# Reshaping a nanobody for a helical face of a bacterial DUF1878 protein

The target is a DUF1878 domain-containing protein from Bacilli, and the binder is a nanobody of 115 residues. The site poses a mixed chemical problem. A greasy strip runs along the target's helices, with basic residues near one end and several acidic ones around it. A binder has to bury oily side chains in the strip while placing charges of the correct sign at its edges. All structures and outcomes described here are computed; none has been measured in a laboratory. Numbering is sequential along each chain.

Target sequence: MLRLKSEELITLLYHLSIMRKPFKKGIKKKHSKAEVKDFVATYQSILDKLEEVDQEAELHEINLENDEIELLRSFLPWYIGELEAEINEEQQQGLDILKTINHMLLIPA

Starting nanobody: QVQLQESGGGLVQAGGSLRLSCAASGSVESLEFETWYRQAPGKQREWVATMSRRGLEFYASSVEGRFTLSRDNAKNTVYLQMNSLKPEDTAVYYCNLRDEEEQYWGQGTQVTVSS

Predicted starting complex, target first:
């Protein structure tokens, strides 16, 4: 179970949302059509879960399946590296928060 | 192609209200997110509030219950209504609009809350 404060949740939702198309393009280069379809569905399921939260909760509990956890464990380190390479700091918004979320995913629930 | 014009800042007494506007000069029909940040002198820029295209609204705990996001699509403008202002709300407020391809930043508007 991933437990996110509101700023952490919206940061993850923001970055996953804007990266939906680039993610698909990236995995097409290395995977079969069937694998791509499965990864895209897993990615979308994560987005849907982040959007189904109670906005008034102070702490958002997100129940991720094992394949969703593994997708994030693969995506976030790569994406954090991309953001760290950005010259324009305004494009690095939420970088520290993404690092915090990535650390959460490395700790067994 | 989108340019942002922020307005509505100024000097107000504690307990007062201001409405910040962030007007886009181009089409905003595909906006995914609208976000407000603020930066007080000598401090890091901090997140204030975000609205998603699907209508999720999140607020920093320091402003929840006092600040409200809204949008007027006909005017290509987003708003931050700030009520019950406190001296600690003094900062330059920045709007950030994000569509699927790009993000756009305003230049900032000063809000000063006197005690």
């Amino acid at each position: 179970m991933l437990r996110l404060k509101s700023e952490e949740l919206i940061t993850l939702l923001y970055h996953l949302s804007i990266m939906r198309k680039p993610f698909k393009k990236g995995i097409k280069k290395k995977h079969s059509k069937a694998e791509v379809k499965d990864f895209v569905a897993t990615y979308q399921s994560i987005l849907d879960k982040l959007e189904e939260v109670d906005q008034e909760a102070e702490l958002h509990e997100i129940n991720l399946e094992n394949d969703e956890i593994e997708l994030l464990r693969s995506f976030l380190p790569w994406y954090i590296g991309e953001l760290e390479a950005e010259i324009n700091e305004e494009q690095q918004q939420g970088l520290d928060i993404l690092k915090t979320i990535n650390h959460m995913l490395l700790i067994p629930a | 192609q989108v340019q942002l014009q922020e307005s509505g800042g100024g000097l107000v007494q504690a307990g007062g209200s201001l409405r910040l506007s962030c007007a886009a000069s181009g089409s905003v029909e595909s906006l995914e997110f609208e976000t407000w940040y603020r930066q007080a002198p000598g401090k890091q820029r901090e997140w204030v509030a975000t609205m998603s295209r699907r209508g999720l609204e999140f607020y920093a705990s320091s402003v929840e219950g006092r600040f409200t996001l809204s949008r007027d699509n006909a005017k290509n403008t987003v708003y931050l209504q700030m009520n019950s202002l406190k001296p600690e709300d003094t900062a330059v407020y920045y709007c950030n609009l994000r569509d699927e391809e790009e993000q756009y930043w305003g230049q900032g508007t000063q809000v000063t809350v006197s005690s």

In the starting model, the binder's F33 (CDR1) lies against the target's I10, L13, Y14 and S17, while its F58 (CDR2) covers S6, L9, I10, V53 and Q55. Binder R54 (CDR2) pairs with target E51, and binder E100 (CDR3) pairs with target R20 and K21. Binder R98 (CDR3) rests on target Y14 and I18. This design is the first current lead.

1. From what the model says, F33L in CDR1 with E57D in CDR2 likely diminishes binding, and by a large margin. The current lead stays. In it, F33 covers I10, L13, Y14 and S17 of the target, and E57 reaches target Q55 through a backbone hydrogen bond. The variant gives no docked arrangement that can be trusted, so its new contacts cannot be read. Leucine is smaller than phenylalanine and has no aromatic ring, which may weaken the greasy contact, but the two edits are not separated.

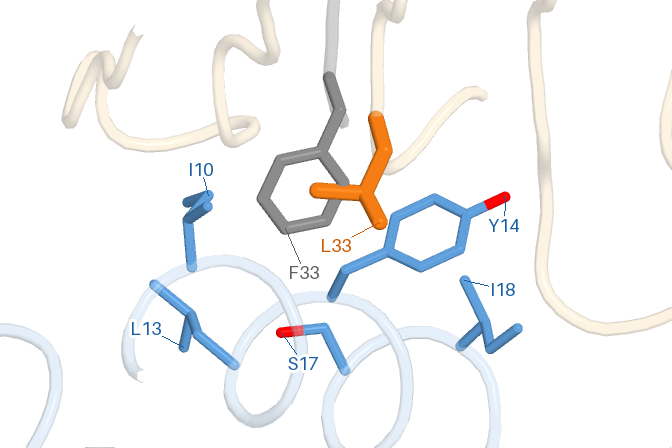
Binder edit F33L, with the old side chain in gray, the new one in orange and target residues I10, L13, Y14, S17 and I18 in blue. The close-ups each come from a single predicted structure, whose polar contacts are dashed; the text goes by what most predictions agree on, which may be fewer bonds.

2. In comparison to the current lead, the binder carrying R98M and E100I, both in CDR3, shows a large predicted loss of affinity for the target. The lead is unchanged. Before the edits, R98 rests on target Y14 and I18, and E100 forms salt bridges with target R20 and K21. Again the model offers no reliable pose. A likely factor is that isoleucine carries no charge to answer the two basic target residues, though R98M may contribute as well.

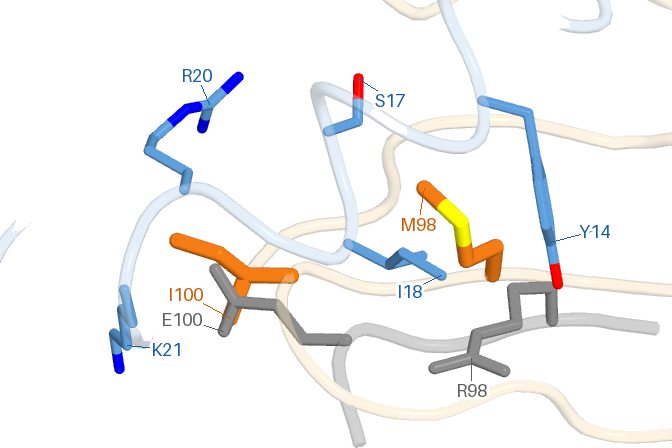
Binder edits R98M and E100I, shown with target residues Y14, S17, I18, R20 and K21.

3. Against the target, the variant with R54K in CDR2 and R98V in CDR3 is predicted to perform on par with the current lead, which is kept. K54 still packs against target E51 and keeps the salt bridge, as expected from a side chain of the same charge. V98 holds on to target Y14 but loses I18. Elsewhere, the binder's F33 gives up I10, E100 gives up its salt bridge with K21, and W105 gives up a hydrogen bond to E90. Those losses leave no visible mark on the prediction, and the contacts do not say why.

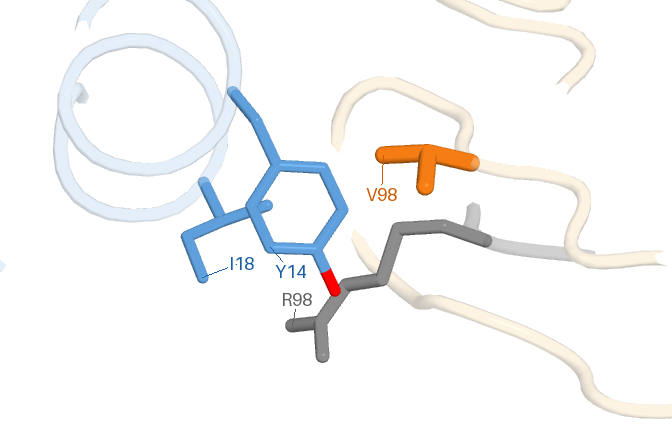
Binder edit R98V, shown with target residues Y14 and I18.

4. Relative to the current lead, S52T with E57I, both in CDR2, seems to favor complex formation with the target, and the predicted gain is large. Both edits are carried forward in a new current lead. S52 has no lasting target contact, whereas T52 lightly brushes I10 and L13. I57 keeps the hydrogen bond from its backbone to target Q55, so the glutamate side chain was not needed for it. Removing a negative charge close to the target's acidic E56 may help, but the share owed to each edit is unknown.

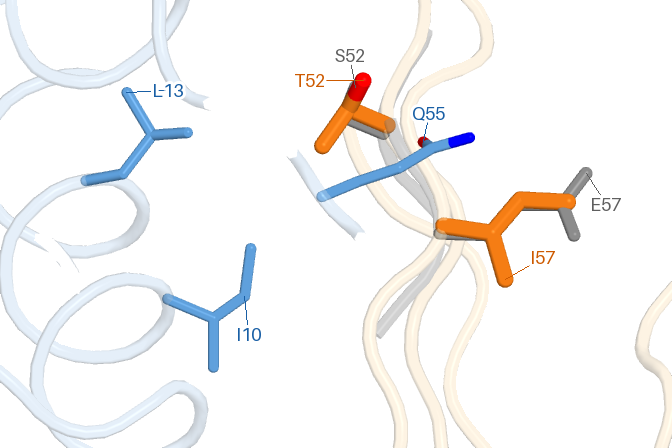
Binder edits E57I and S52T, shown with target residues I10, L13 and Q55.

5. With T50S and T52V introduced, both in CDR2, the predicted affinity of the binder for the target falls. The current lead remains in place. S50 still packs against target I10, as T50 does. V52 makes firmer contact with target L13 than T52 but no longer touches I10. These small changes do not clearly explain the drop, and the variant cannot say which edit matters more.

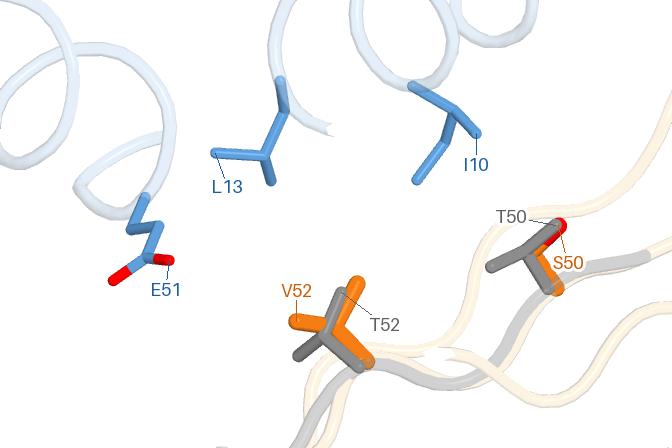
Binder edits T52V and T50S, shown with target residues I10, L13 and E51.

6. After T50A and R54K, both in CDR2, the predicted affinity for the target is much lower, and neither edit is kept. A50 still meets target I10. R54 pairs with both D48 and E51 of the target; K54 pairs only with D48, though it still packs on E51 and its backbone gains a hydrogen bond there. T52 picks up contacts with L13 and E51, while F58 loses S6. The weaker charge pairing may count against the variant, but the contacts do not account for so large a loss.

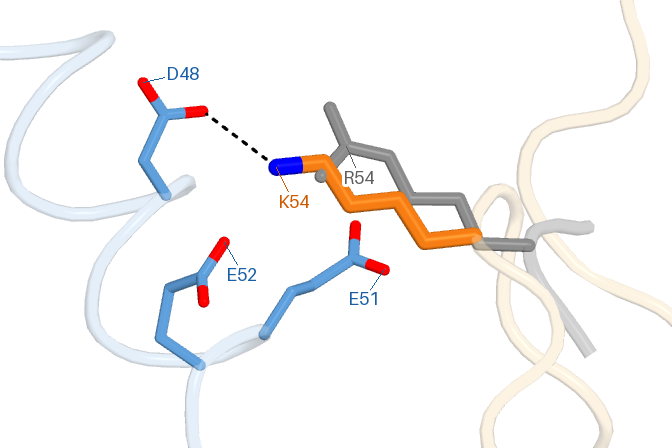
Binder edit R54K, shown with target residues D48, E51 and E52.

7. From what the model says, F33W in CDR1 with L56G in CDR2 likely diminishes binding, so the current lead stands. W33 keeps target L13, Y14 and S17 but loses I10. At position 56, leucine packs on target E51 and Q55, while glycine only grazes Q55, plausibly because it has no side chain to offer. Binder R54 also loses its salt bridge with E51, F58 loses S6, and R53 comes near the like-charged R20 of the target. A new hydrogen bond from T52 to E51 does not offset this in the prediction.

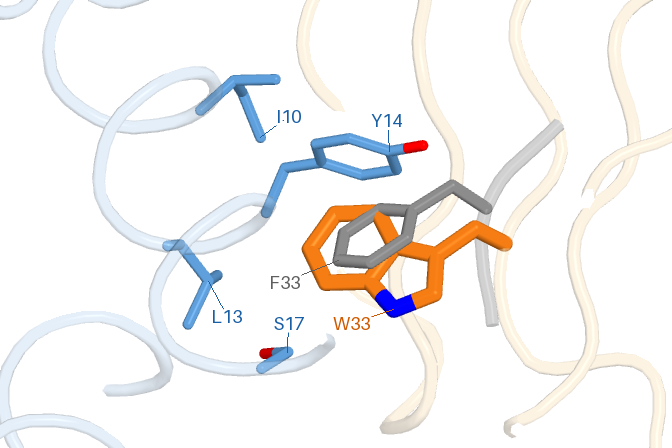
Binder edit F33W, shown with target residues I10, L13, Y14 and S17.

8. In comparison to the current lead, the binder carrying F33I in CDR1 and R54L in CDR2 shows a large predicted loss of affinity for the target. It is set aside. In the lead, F33 spans I10, L13, Y14 and S17, and R54 pairs with D48 and E51. The variant's pose is too uncertain to compare contacts. Leucine cannot form salt bridges with those two target acids, which probably hurts, although F33I is tested at the same time.

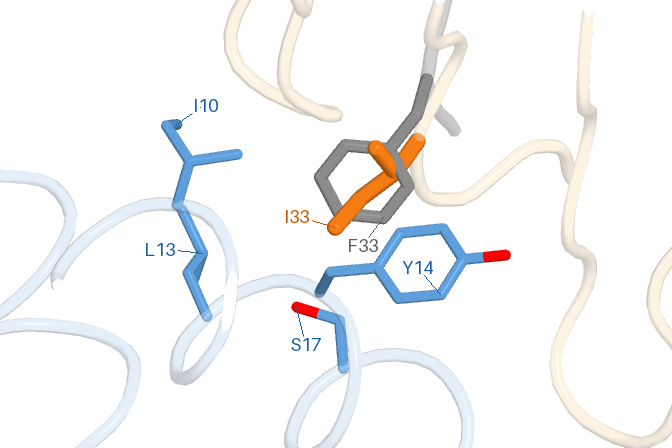
Binder edit F33I, shown with target residues I10, L13, Y14 and S17.

9. Against the target, the variant with F58Y in CDR2 and R98L in CDR3 is predicted to perform worse than the current lead, which is retained. Y58 keeps S6, L9, I10 and H60 of the target but loses V53 and Q55. L98 still packs on target Y14 and I18, but the hydrogen bond from R98 to Y14 is gone, as expected for a side chain with no polar group. Binder F33, L56 and E100 each lose a contact too, the last being the salt bridge with R20, while E101 now packs on K21.

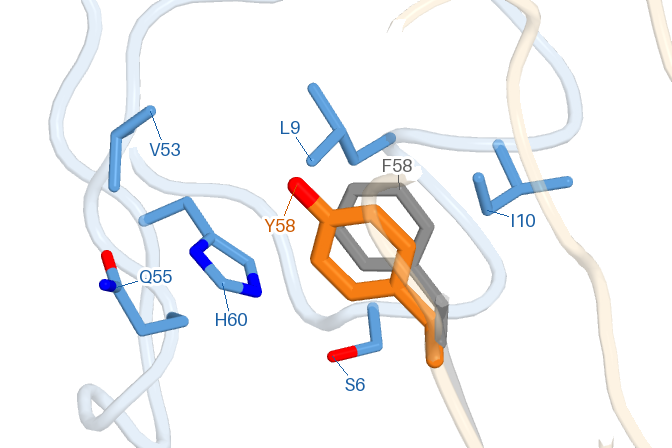
Binder edit F58Y, shown with target residues S6, L9, I10, V53, Q55 and H60.

10. Relative to the current lead, F33V in CDR1 with E100L in CDR3 seems to disfavor complex formation with the target, by a large predicted margin. The lead does not change. F33 provides broad contact with I10, L13, Y14 and S17, and E100 a salt bridge with target R20. No dependable pose emerges for the variant. Valine is much smaller than phenylalanine and leucine has no charge, so either edit could contribute.

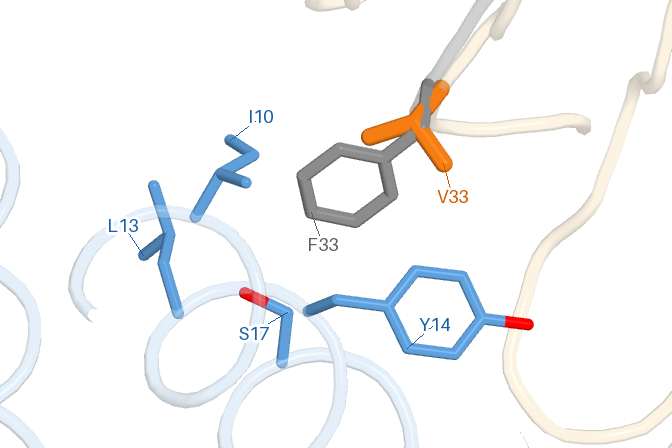
Binder edit F33V, with the variant laid onto the earlier design's pose beside target residues I10, L13, Y14 and S17.

11. With T50W and R54E introduced, both in CDR2, the predicted affinity of the binder for the target falls sharply. The current lead is kept. The whole pose shifts: W50 leaves target I10 for L13 and Y14, while F33 loses those same two residues and W47 loses E7. E54 now sits near target E51, where the arginine had formed a salt bridge. Swapping attraction for repulsion is a likely part of the loss. New salt bridges from binder E32 to R20 and K21, and a hydrogen bond from Y37 to Y14, do not rescue the prediction.

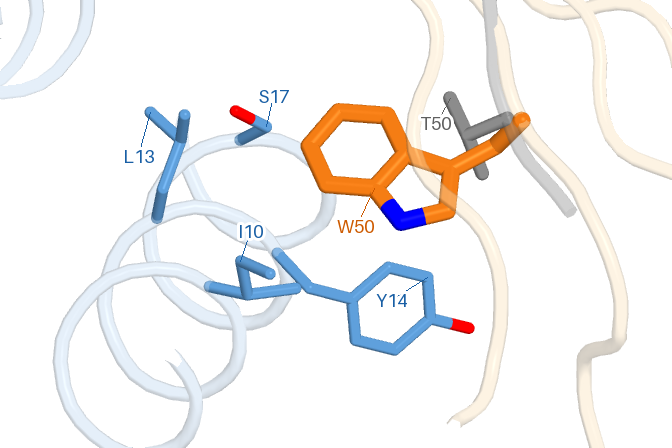
Binder edit T50W, with the old binder laid onto the new pose beside target residues I10, L13, Y14 and S17.

12. After D99T and Q103S, both in CDR3, the predicted affinity for the target is higher, and the two edits join the current lead. D99 makes no lasting target contact; T99 lightly touches I18. Q103 has only fleeting contact with Y14, E90 and Q91, whereas S103 forms a hydrogen bond to E90. Binder R98 also gains a salt bridge with E90. Losing the acid beside R98 may leave that arginine freer to pair with the target, but the edits are not tested apart.

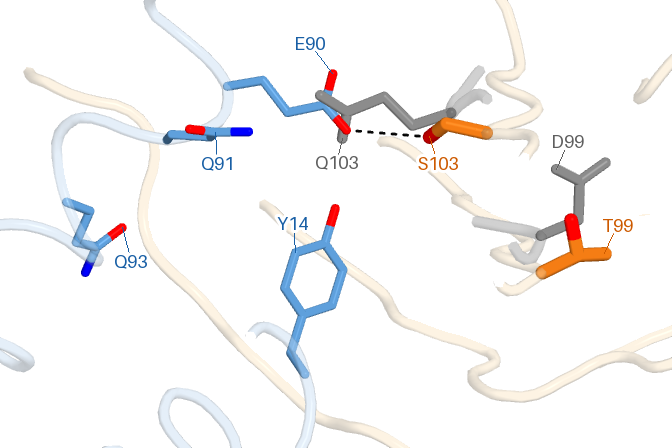
Binder edits Q103S and D99T, shown with target residues Y14, E90, Q91 and Q93.

13. From what the model says, F33L in CDR1 with E102R in CDR3 likely diminishes binding, and the current lead holds. L33 keeps target L13 and Y14 but loses S17, in line with its smaller side chain. Position 102 makes no lasting target contact before or after. Binder R98 loses its salt bridge with E90. E32 gains one with R20, and T52 gains contacts with L13 and E51, yet the prediction still drops.

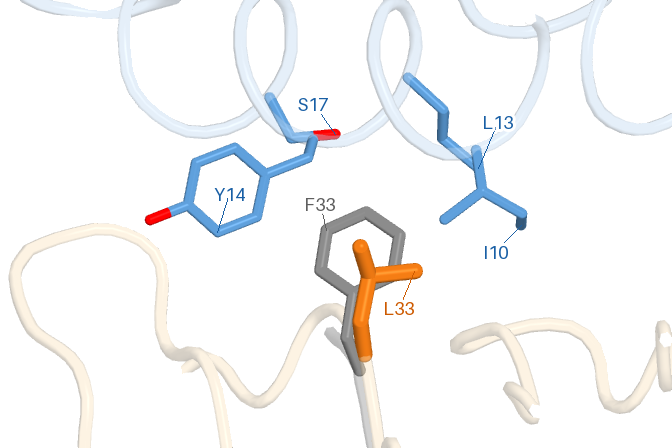
Binder edit F33L, shown with target residues I10, L13, Y14 and S17.

14. In comparison to the current lead, the binder carrying L56Q in CDR2 and R98M in CDR3 shows a predicted loss of affinity for the target. The lead stays. The Q56 side chain gains a hydrogen bond to the backbone of target V53 and keeps Q55, but loses E51. M98 packs on Y14, S17 and I18, yet being uncharged it cannot replace the salt bridge with E90, a probable cost. Binder S103 trades its hydrogen bond to E90 for one to Y14, and E32 comes near the like-charged E51.

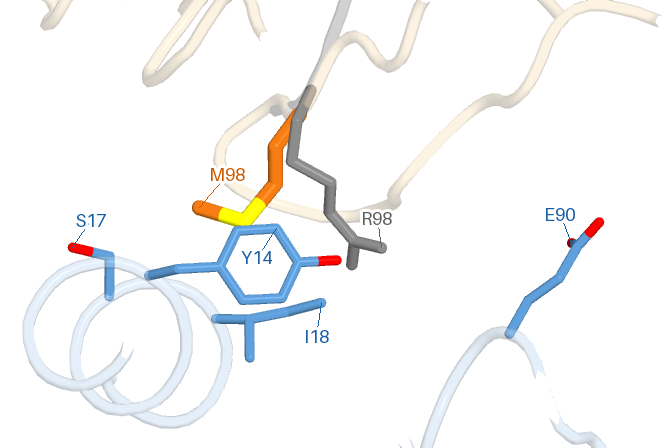
Binder edit R98M, shown with target residues Y14, S17, I18 and E90.

15. Against the target, the variant with I57T in CDR2 and E100F in CDR3 is predicted to perform worse than the current lead, so neither edit is adopted. T57 keeps the backbone hydrogen bond to target Q55. F100 packs on S17 but gives up the salt bridge that E100 makes with R20, a loss that likely matters because phenylalanine has no charge. Two more salt bridges vanish, R98 with E90 and E101 with K21.

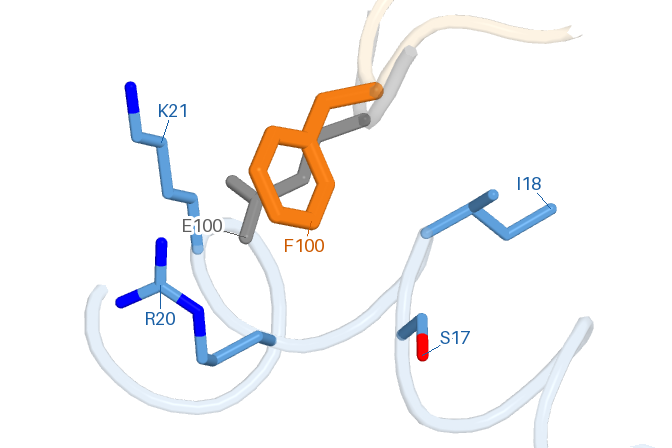
Binder edit E100F, shown with target residues S17, I18, R20 and K21.

16. Relative to the current lead, F33P in CDR1 with E101T in CDR3 seems to disfavor complex formation with the target, and the predicted loss is large. The lead is unchanged. P33 has no lasting contact where F33 covers L13, Y14 and S17, and T101 has none where E101 pairs with K21. Binder F58 also loses L9, and R98 loses E90. Losing both the aromatic contact and a charge pair may explain the result, without showing which weighs more.

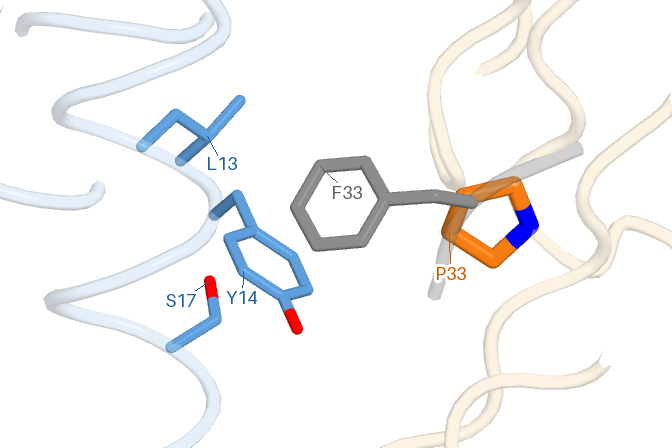
Binder edit F33P, shown with target residues L13, Y14 and S17.

The best design overall is therefore the current lead carrying S52T, E57I, D99T and Q103S, predicted to bind far better than the starting nanobody.

Final nanobody: QVQLQESGGGLVQAGGSLRLSCAASGSVESLEFETWYRQAPGKQREWVATMTRRGLIFYASSVEGRFTLSRDNAKNTVYLQMNSLKPEDTAVYYCNLRTEEESYWGQGTQVTVSS

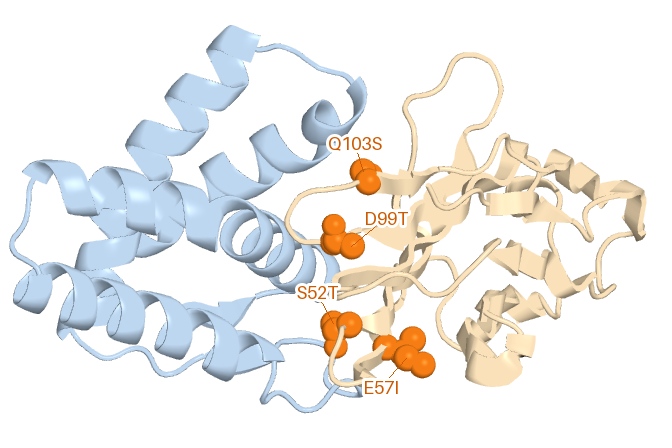
The whole final complex, with the target in pale blue, the binder in pale orange and the side chains that differ from the start as orange spheres.

What this target wants, as far as the predictions favor anything, is an oily center with charges matched around it. At binder position 33, phenylalanine is favored: leucine, isoleucine, valine, tryptophan and proline all accompany losses, though always beside a second edit. F58 belongs to the same greasy contact, and its one replacement, tyrosine, also comes with a loss. T50 is best left alone, since serine, alanine and tryptophan all appear in weaker variants. L56 suits its place better than glycine or glutamine, with the same caveat about paired edits.

Position 54 needs a positive charge facing target D48 and E51. Arginine is the safer choice; lysine holds level in one pairing and appears in a large loss in another. Leucine and glutamate there are best avoided. Position 100 favors glutamate facing R20, and E101 probably helps by pairing with K21. R98 can both pack on Y14 and I18 and pair with E90, although valine is tolerated in one early background. Position 57 touches the target through its backbone, and isoleucine is favored over the original glutamate there, with the credit shared with S52T. Threonine at 99 and serine at 103 are favored as a pair.